# Shaping a nanobody against a bacterial mRNA interferase

The target is a bacterial mRNA interferase: MQKHSKSYPKRGEIFIADLDPGFGREMRKKRPILVISNNTLNKNSNTLIMVPFSSIVPEFMGPNIVDIENEGLDKRSAIIVDQIRSVDKGRLINKVGNLTSYKLFEVEDALKIVLGLESLV

The starting nanobody, numbered sequentially rather than by an antibody scheme, is: EVQLVESGGGLVQAGESLRLSCAASGSIASAYLAGWYRQPPGKQREGVAAIRRSGETVYAESVKGRFAISKANAKNTVYLQMNSLRPEDTAVYYCKVLTPYGHYWGQGTQVTVSS

Structure prediction before any mutation:
Amino acid sequence: MQKHSKSYPKRGEIFIADLDPGFGREMRKKRPILVISNNTLNKNSNTLIMVPFSSIVPEFMGPNIVDIENEGLDKRSAIIVDQIRSVDKGRLINKVGNLTSYKLFEVEDALKIVLGLESLV
Amino acid sequence: EVQLVESGGGLVQAGESLRLSCAASGSIASAYLAGWYRQPPGKQREGVAAIRRSGETVYAESVKGRFAISKANAKNTVYLQMNSLRPEDTAVYYCKVLTPYGHYWGQGTQVTVSS
């Protein structure tokens, strides 16, 4: 429940979210998600931007997959960064953890790849 | 596609230093992220340090101030300088890169720190 503007989901936090209904190949069901939008947006909007976790971890990992070992979850999982979407905050059920700075680095660079963002290097 | 070979591991005493090298078969200048993981005995693999194309770095809290990651693009090599080593740094250390084609891992090099 969002009661005041100071209590809001923060970048790097992991929540259980209800992603139903979805369409087509969109990931659905209740699952962990990572909040990836900046905290100005997270504080001030009814929506946020997230990437979902999958409990199915493929043997071959394309650039869209970030392997997650134990970031507040019961079992090994992966973040599927190309399933990035905007969701209403009402989809969030409860916080279950925070991603480490190292893994957030990996998610960010995986997102750059899948979104075609090429920063000068 | 990209092959990574680590070297520089070994047995050292607590307080000593080691430098790990990771030689790549492809250009590391094009990798979005290059870094080091480690797997301590009986524990899950964990991230240690990473370096972006830009040179920006990140470190696990347990190694900040003691370890330094760097890269030499001309030598196609990523380094991990490990200072003030502790017994809890004992692990197999793996090099990893992220490219537009996926994640690539080295075979690992053993680091053992005796008390």

Every structure and binding outcome here is a computer prediction, not a measurement.

## V58→Y and G102→W

What happens when the binder gains aromatic rings in CDR2 and CDR3? Predicted affinity falls sharply, and the starting sequence remains the working design. Binder V58 sits against target S101, Y102 and F105, while binder G102 grazes the target's M61–P63 loop. The variant has no reliable pose, so crowding at either site is only a guess.

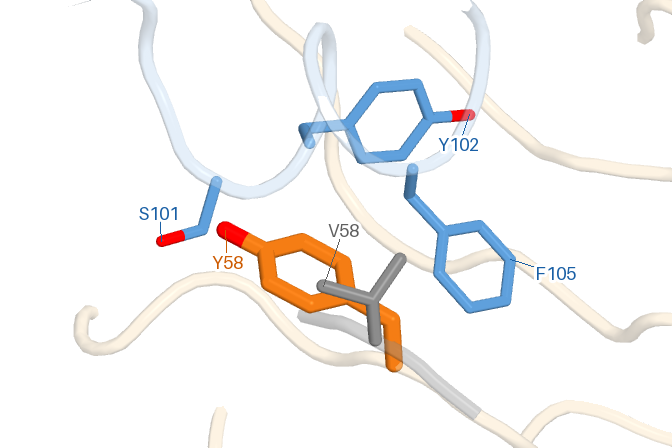
V58→Y beside target S101, Y102 and F105, with the old side chain gray, the new one orange and target residues blue. The close-ups each come from a single predicted structure, whose polar contacts are dashed; some don't hold up in repeat predictions, and the text doesn't count them.

## S54→T and L98→V

How much does adding a methyl group in CDR2 and removing a carbon in CDR3 matter? The pair is predicted to diminish binding greatly and is dropped. Binder S54 has no lasting contact, but binder L98 rests on target D109, A110 and I113. Shorter valine may fail to reach that helix, though no dependable pose emerges to confirm it.

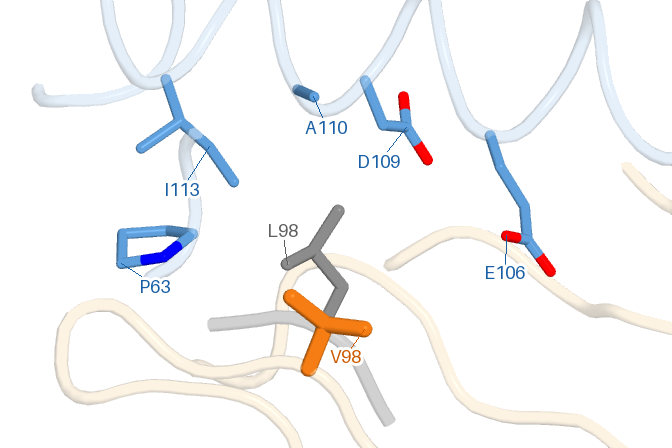
L98→V with target P63, E106, D109, A110 and I113.

## A34→T and H103→W

What about threonine in CDR1 with tryptophan in CDR3? Predicted affinity rises, and both substitutions enter the working design. Binder H103 lies against target M61 and hydrogen-bonds to the backbone of target I65. Tryptophan keeps this arrangement, extends onto target E106 and gains a backbone-to-backbone hydrogen bond with M61. Its broader ring may bridge loop and helix while still offering a donor. Binder position 34 makes no steady contact either way, but an indirect contribution cannot be excluded.

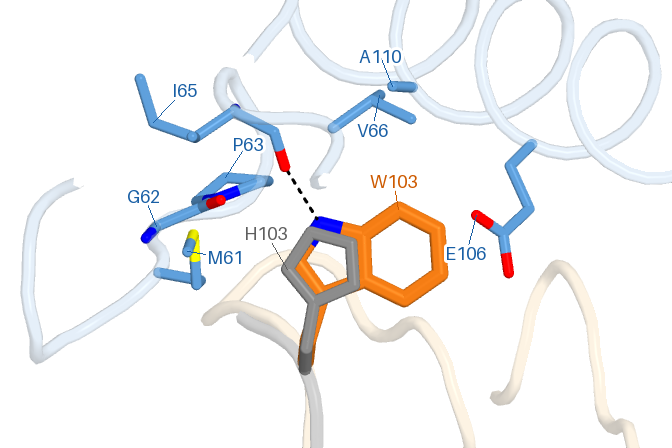
H103→W amid target M61, G62, P63, I65 and E106.

## L33→G and R53→F

Suppose CDR1 loses a side chain and CDR2 trades a charge for a ring? Predicted affinity holds about level, and neither substitution is kept. Binder L33 covers target F105 and E106, whereas glycine only skims target D109. Binder R53, here just brushing target E118 and V121, becomes a phenylalanine with no steady partner. Meanwhile binder A50 and R52 gain contacts with target F105, which may offset the missing leucine.

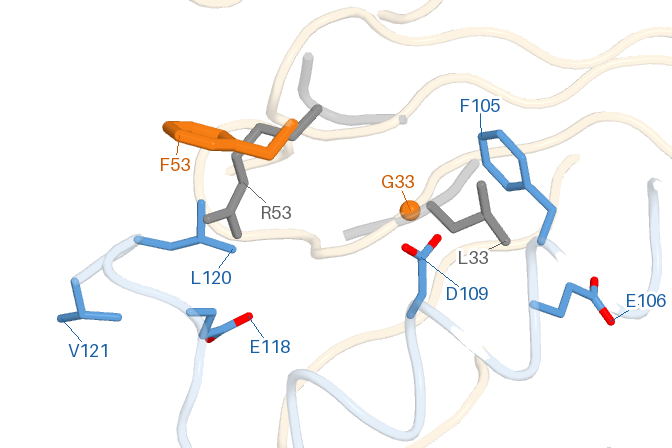
L33→G and R53→F near target F105, E106, D109 and E118.

## S30→G, A31→I and P100→A

What follows from two substitutions in CDR1 and the removal of a CDR3 proline? Together they are predicted to boost binding, and all three join the working design. The contacts do not explain why. Binder positions 30 and 31 have no steady partner before or after, and alanine at 100 grazes target P63 and I113 just as proline does. Glycine and the loss of proline both free the backbone, so the loops may settle more comfortably.

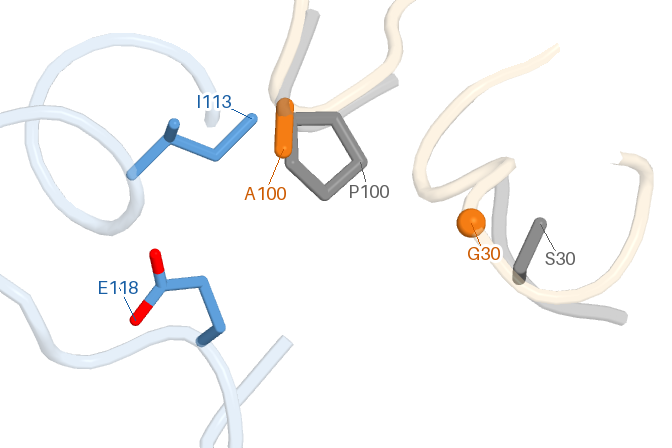
P100→A and S30→G with target I113 and E118.

## E56→Y and A100→F

Where do rings at CDR2 position 56 and CDR3 position 100 lead? Predicted affinity falls, so the working design stands. Binder F100 does settle onto target I113, which alanine only grazes, and binder A50 picks up target F105. However, tyrosine at binder position 56 largely loses the contact that glutamate makes with F105. That loss may outweigh the gains, or the bulkier CDR3 may carry its own cost.

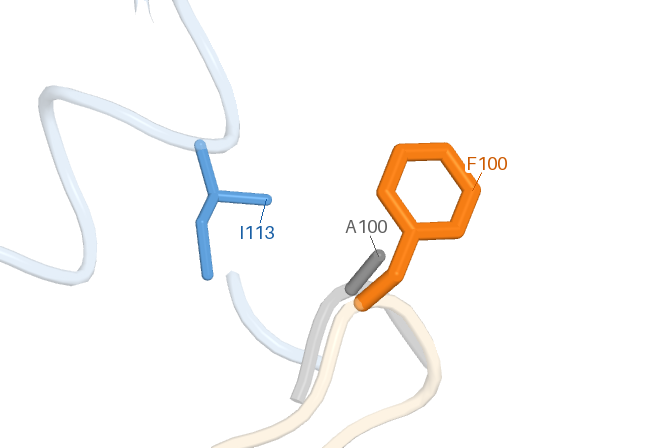
A100→F beside target I113.

## A50→P, T99→I and Y101→N

How does the binder take a proline in CDR2 and two new side chains in CDR3? Predicted binding is essentially unchanged, and the trio is left behind. Binder P50 adds target F105 to alanine's contact with target Y102, but binder V58 loses Y102, which looks like an even trade. Binder positions 99 and 101 stay at the fringe, in faint contact around target P63.

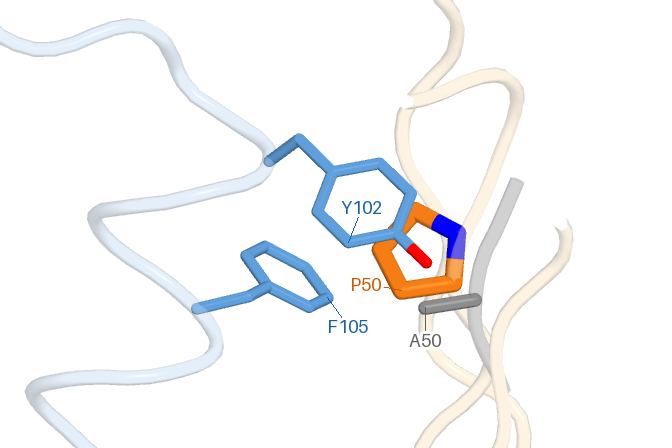
A50→P with target Y102 and F105.

## T99→W and Y101→L

What if the same CDR3 positions take tryptophan and leucine? This combination is predicted to diminish binding and is set aside. Binder W99 only brushes target P63 and I113, as threonine does, and binder L101 remains as loosely placed against the target loop as tyrosine. The added hydrophobic bulk finds no new packing, but the contacts offer no clear reason for the decline.

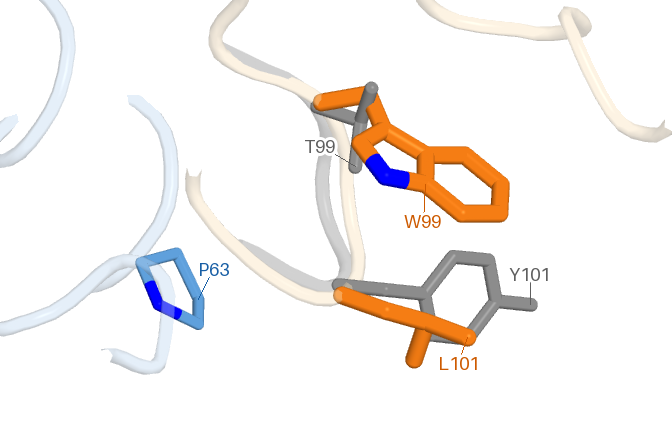
Y101→L and T99→W near target P63.

## Y32→V, R52→W and T99→L

What comes of a hydrophobic substitution in each CDR? Predicted affinity drops steeply, and none is retained. In the working design, binder Y32 lies on target I113, E118 and V121, while binder T99 is peripheral. Binder R52 leans on target F105 and forms salt bridges with target E108 and D109. Tryptophan cannot supply that charge, a plausible cause, but the variant's placement is too uncertain to tell.

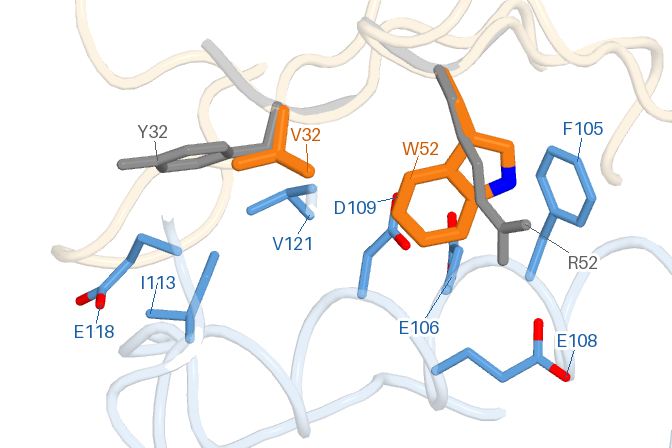
R52→W and Y32→V laid onto the earlier design's pose, with target F105, E108, D109, I113, E118 and V121.

## L98→D and T99→N

And with aspartate and asparagine side by side in CDR3? Predicted affinity falls, and the pair goes no further. Binder L98 fits against target P63, D109 and I113. Aspartate surrenders that packing and puts a negative charge beside D109, probably repelling it. Although binder A50 gains target F105, binder R52 loses its packing on D109 and binder W103 its backbone bond to target M61. Binder position 99 remains marginal.

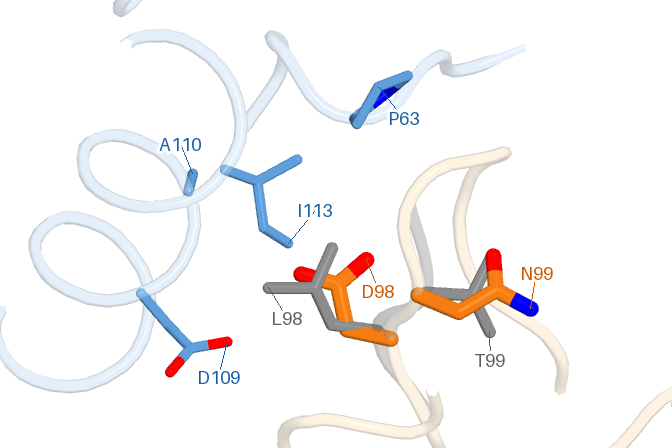
L98→D and T99→N with target P63, D109, A110 and I113.

## R52→H and T57→V

How does CDR2 fare with histidine at 52 and valine at 57? A large fall in affinity is predicted, so the working design stays. Binder H52 still lies against target F105 and D109, but the salt bridges to target E108 and D109 vanish. Binder position 57 grazes F105 either way, and binder A50 gains contact with it. Histidine is shorter than arginine and mostly neutral, suggesting that packing alone is insufficient here.

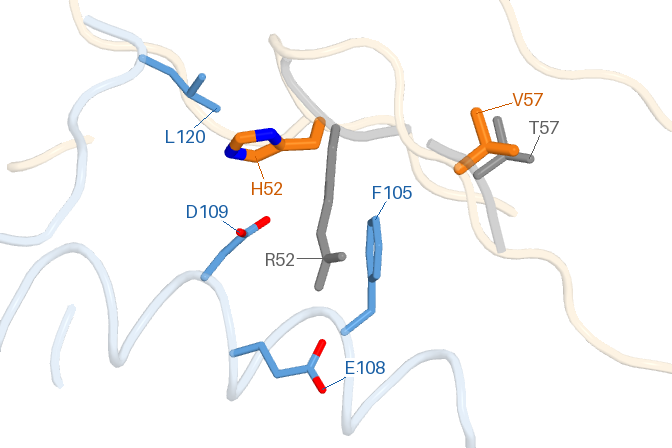
R52→H and T57→V with target F105, E108 and D109.

## T99→S, Y101→G and W103→H

What does shrinking three CDR3 side chains do? Predicted affinity hardly moves, and the working design keeps its residues. Binder positions 99 and 101 still make only glancing contact. Binder H103 loses target E106 and the backbone bond to M61, but stays against M61 and hydrogen-bonds to the backbones of target G62 and I65. Other contacts shift in both directions, with binder L98 gaining target A110 and binder W36 losing its bond to target Y102. In this company, tryptophan appears replaceable.

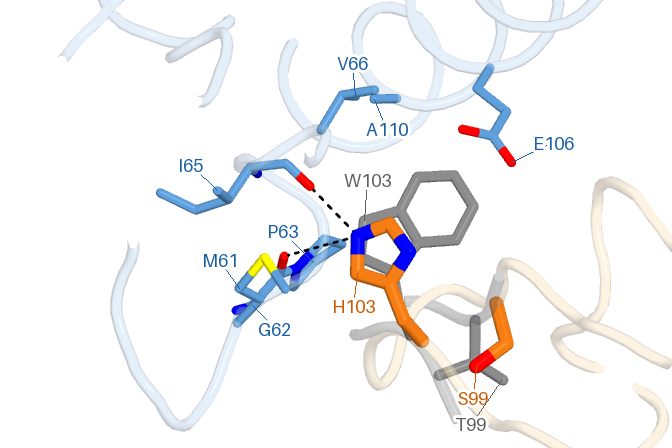
W103→H and T99→S with target M61, G62, P63, I65 and E106.

## L33→I and R52→E

What happens when a CDR1 leucine becomes its isomer and a CDR2 charge is reversed? The trial is predicted to diminish binding severely, and both substitutions are discarded. Binder I33 keeps target F105 but loses target E106. Binder E52 forms a salt bridge with target K112, whose positive charge sits awkwardly close to the original arginine. Yet it forfeits the bridges to target E108 and D109 and brings like charge near D109. The acidic pair seems to matter more than the lysine.

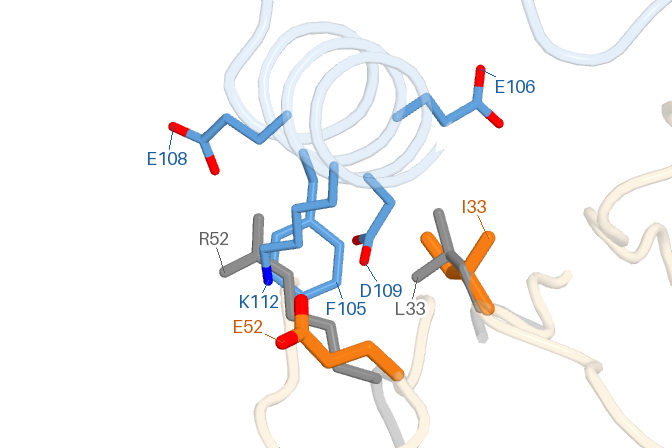
R52→E and L33→I with target F105, E106, E108, D109 and K112.

## R52→F, L98→W and Y101→K

What about phenylalanine in CDR2, with tryptophan and lysine in CDR3? Predicted affinity plunges, leaving the working design in place. Binder F52 cannot form arginine's salt bridges, and binder W98 may be too large for leucine's place among target P63, D109 and I113. Binder Y101 has little contact to lose. With no trustworthy pose for the variant, these explanations remain conjecture.

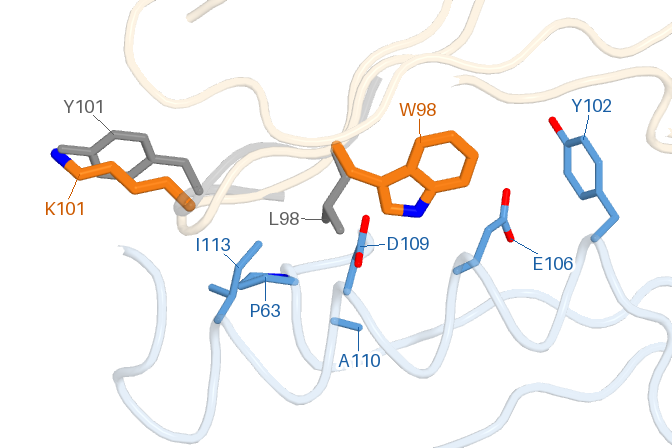
L98→W and Y101→K laid onto the earlier design's pose, with target P63, Y102, E106, D109, A110 and I113.

## Y32→A and L33→N

Suppose neighbouring CDR1 residues become alanine and asparagine? Predicted affinity rises, and the pair is carried into the working design. Binder position 32 gives up target I113, E118 and V121 to rest on target L120. Binder N33 leaves target F105 and E106 and hydrogen-bonds to target D109, its amide suiting the carboxylate as leucine cannot.

Nearby, binder A50 meets target F105, binder R52 hydrogen-bonds to that residue's backbone, and binder R53 bonds to the backbone of target S119. The smaller side chains may let CDR2 nestle closer, though neither substitution can be credited alone.

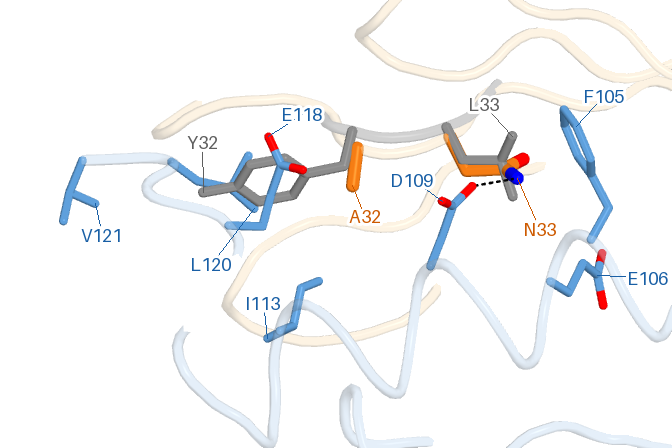
Y32→A and L33→N with target F105, D109, I113, E118 and L120.

## Y101→F and W103→R

How do phenylalanine and arginine serve in CDR3? They are predicted to diminish binding markedly and are not adopted. Binder F101 stays peripheral, like tyrosine. Binder R103 hydrogen-bonds to the backbones of target G62 and I65, but loses the packing on target M61 and E106 and the backbone bond to M61. Binder A32, N33 and Y37 also lose packing, although N33 gains target F105. Histidine and tryptophan both lie against M61, so a ring may be what position 103 needs.

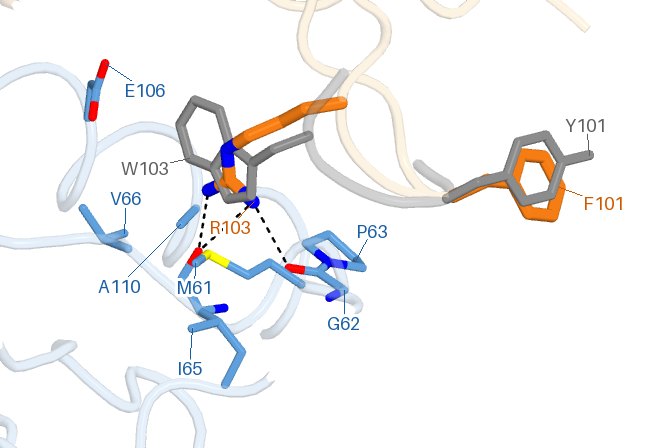
W103→R and Y101→F with target M61, G62, P63, I65 and E106.

## G35→R and R52→H

What if arginine appears in CDR1 as it leaves CDR2? Predicted affinity falls a long way, and the working design is unchanged. Where glycine only grazes target Y102, binder R35 reaches target E106 and forms a salt bridge with target D109. Binder H52, however, abandons target F105, E108 and D109 for a hydrogen bond to target E118. Binder Y37 and A50 lose their packing on target K103 and Y102, respectively. A charge supplied from elsewhere apparently cannot replace the full role of R52.

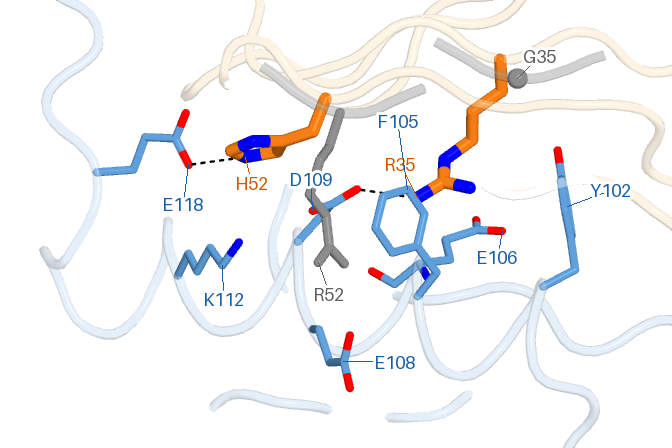
R52→H and G35→R with target Y102, F105, E106, E108, D109 and E118.

## The resulting design

The best design carries S30→G, A31→I, Y32→A, L33→N, A34→T, P100→A and H103→W. Its interface is modelled with confidence, and its predicted affinity is far above that of the starting nanobody.

Its sequence is: EVQLVESGGGLVQAGESLRLSCAASGSIAGIANTGWYRQPPGKQREGVAAIRRSGETVYAESVKGRFAISKANAKNTVYLQMNSLRPEDTAVYYCKVLTAYGWYWGQGTQVTVSS

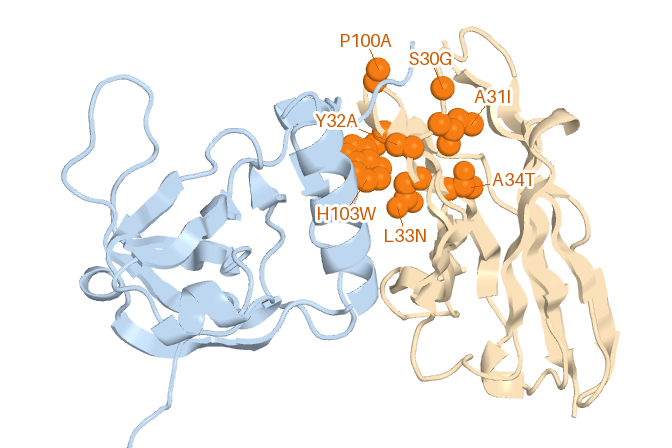
The final complex, with the target pale blue, the binder pale orange and the side chains that differ from the start as orange spheres.

## What does this target want from a binder?

The predictions favor a binder that covers the target's S101–I113 helix, matching both its aromatic and its acidic residues. Binder A50, E56 and V58 gather around target F105, and framework Y37 joins A50 and V58 on target Y102. Binder Y37 and K96 also give target E106 polar partners, although the framework and K96 go untested.

Arginine at binder position 52 is the clearest preference, being long enough to lie along target F105 and charged to pair with E108 and D109. Every trial replacing it sharply lowers predicted affinity, though always alongside other substitutions. The predictions also favor leucine at binder position 98, against target P63 and I113, and a ring with a hydrogen-bond donor at 103, against target M61 and the I65 backbone. In CDR1, they favor small A32 by target L120 together with polar N33 by target D109.

They argue against putting negative charge near target D109, giving up packing for hydrogen bonds alone at binder position 103, and adding bulk for its own sake. Binder positions 99 and 101 stay at the edge of the interface, and no trial that changes them improves predicted binding.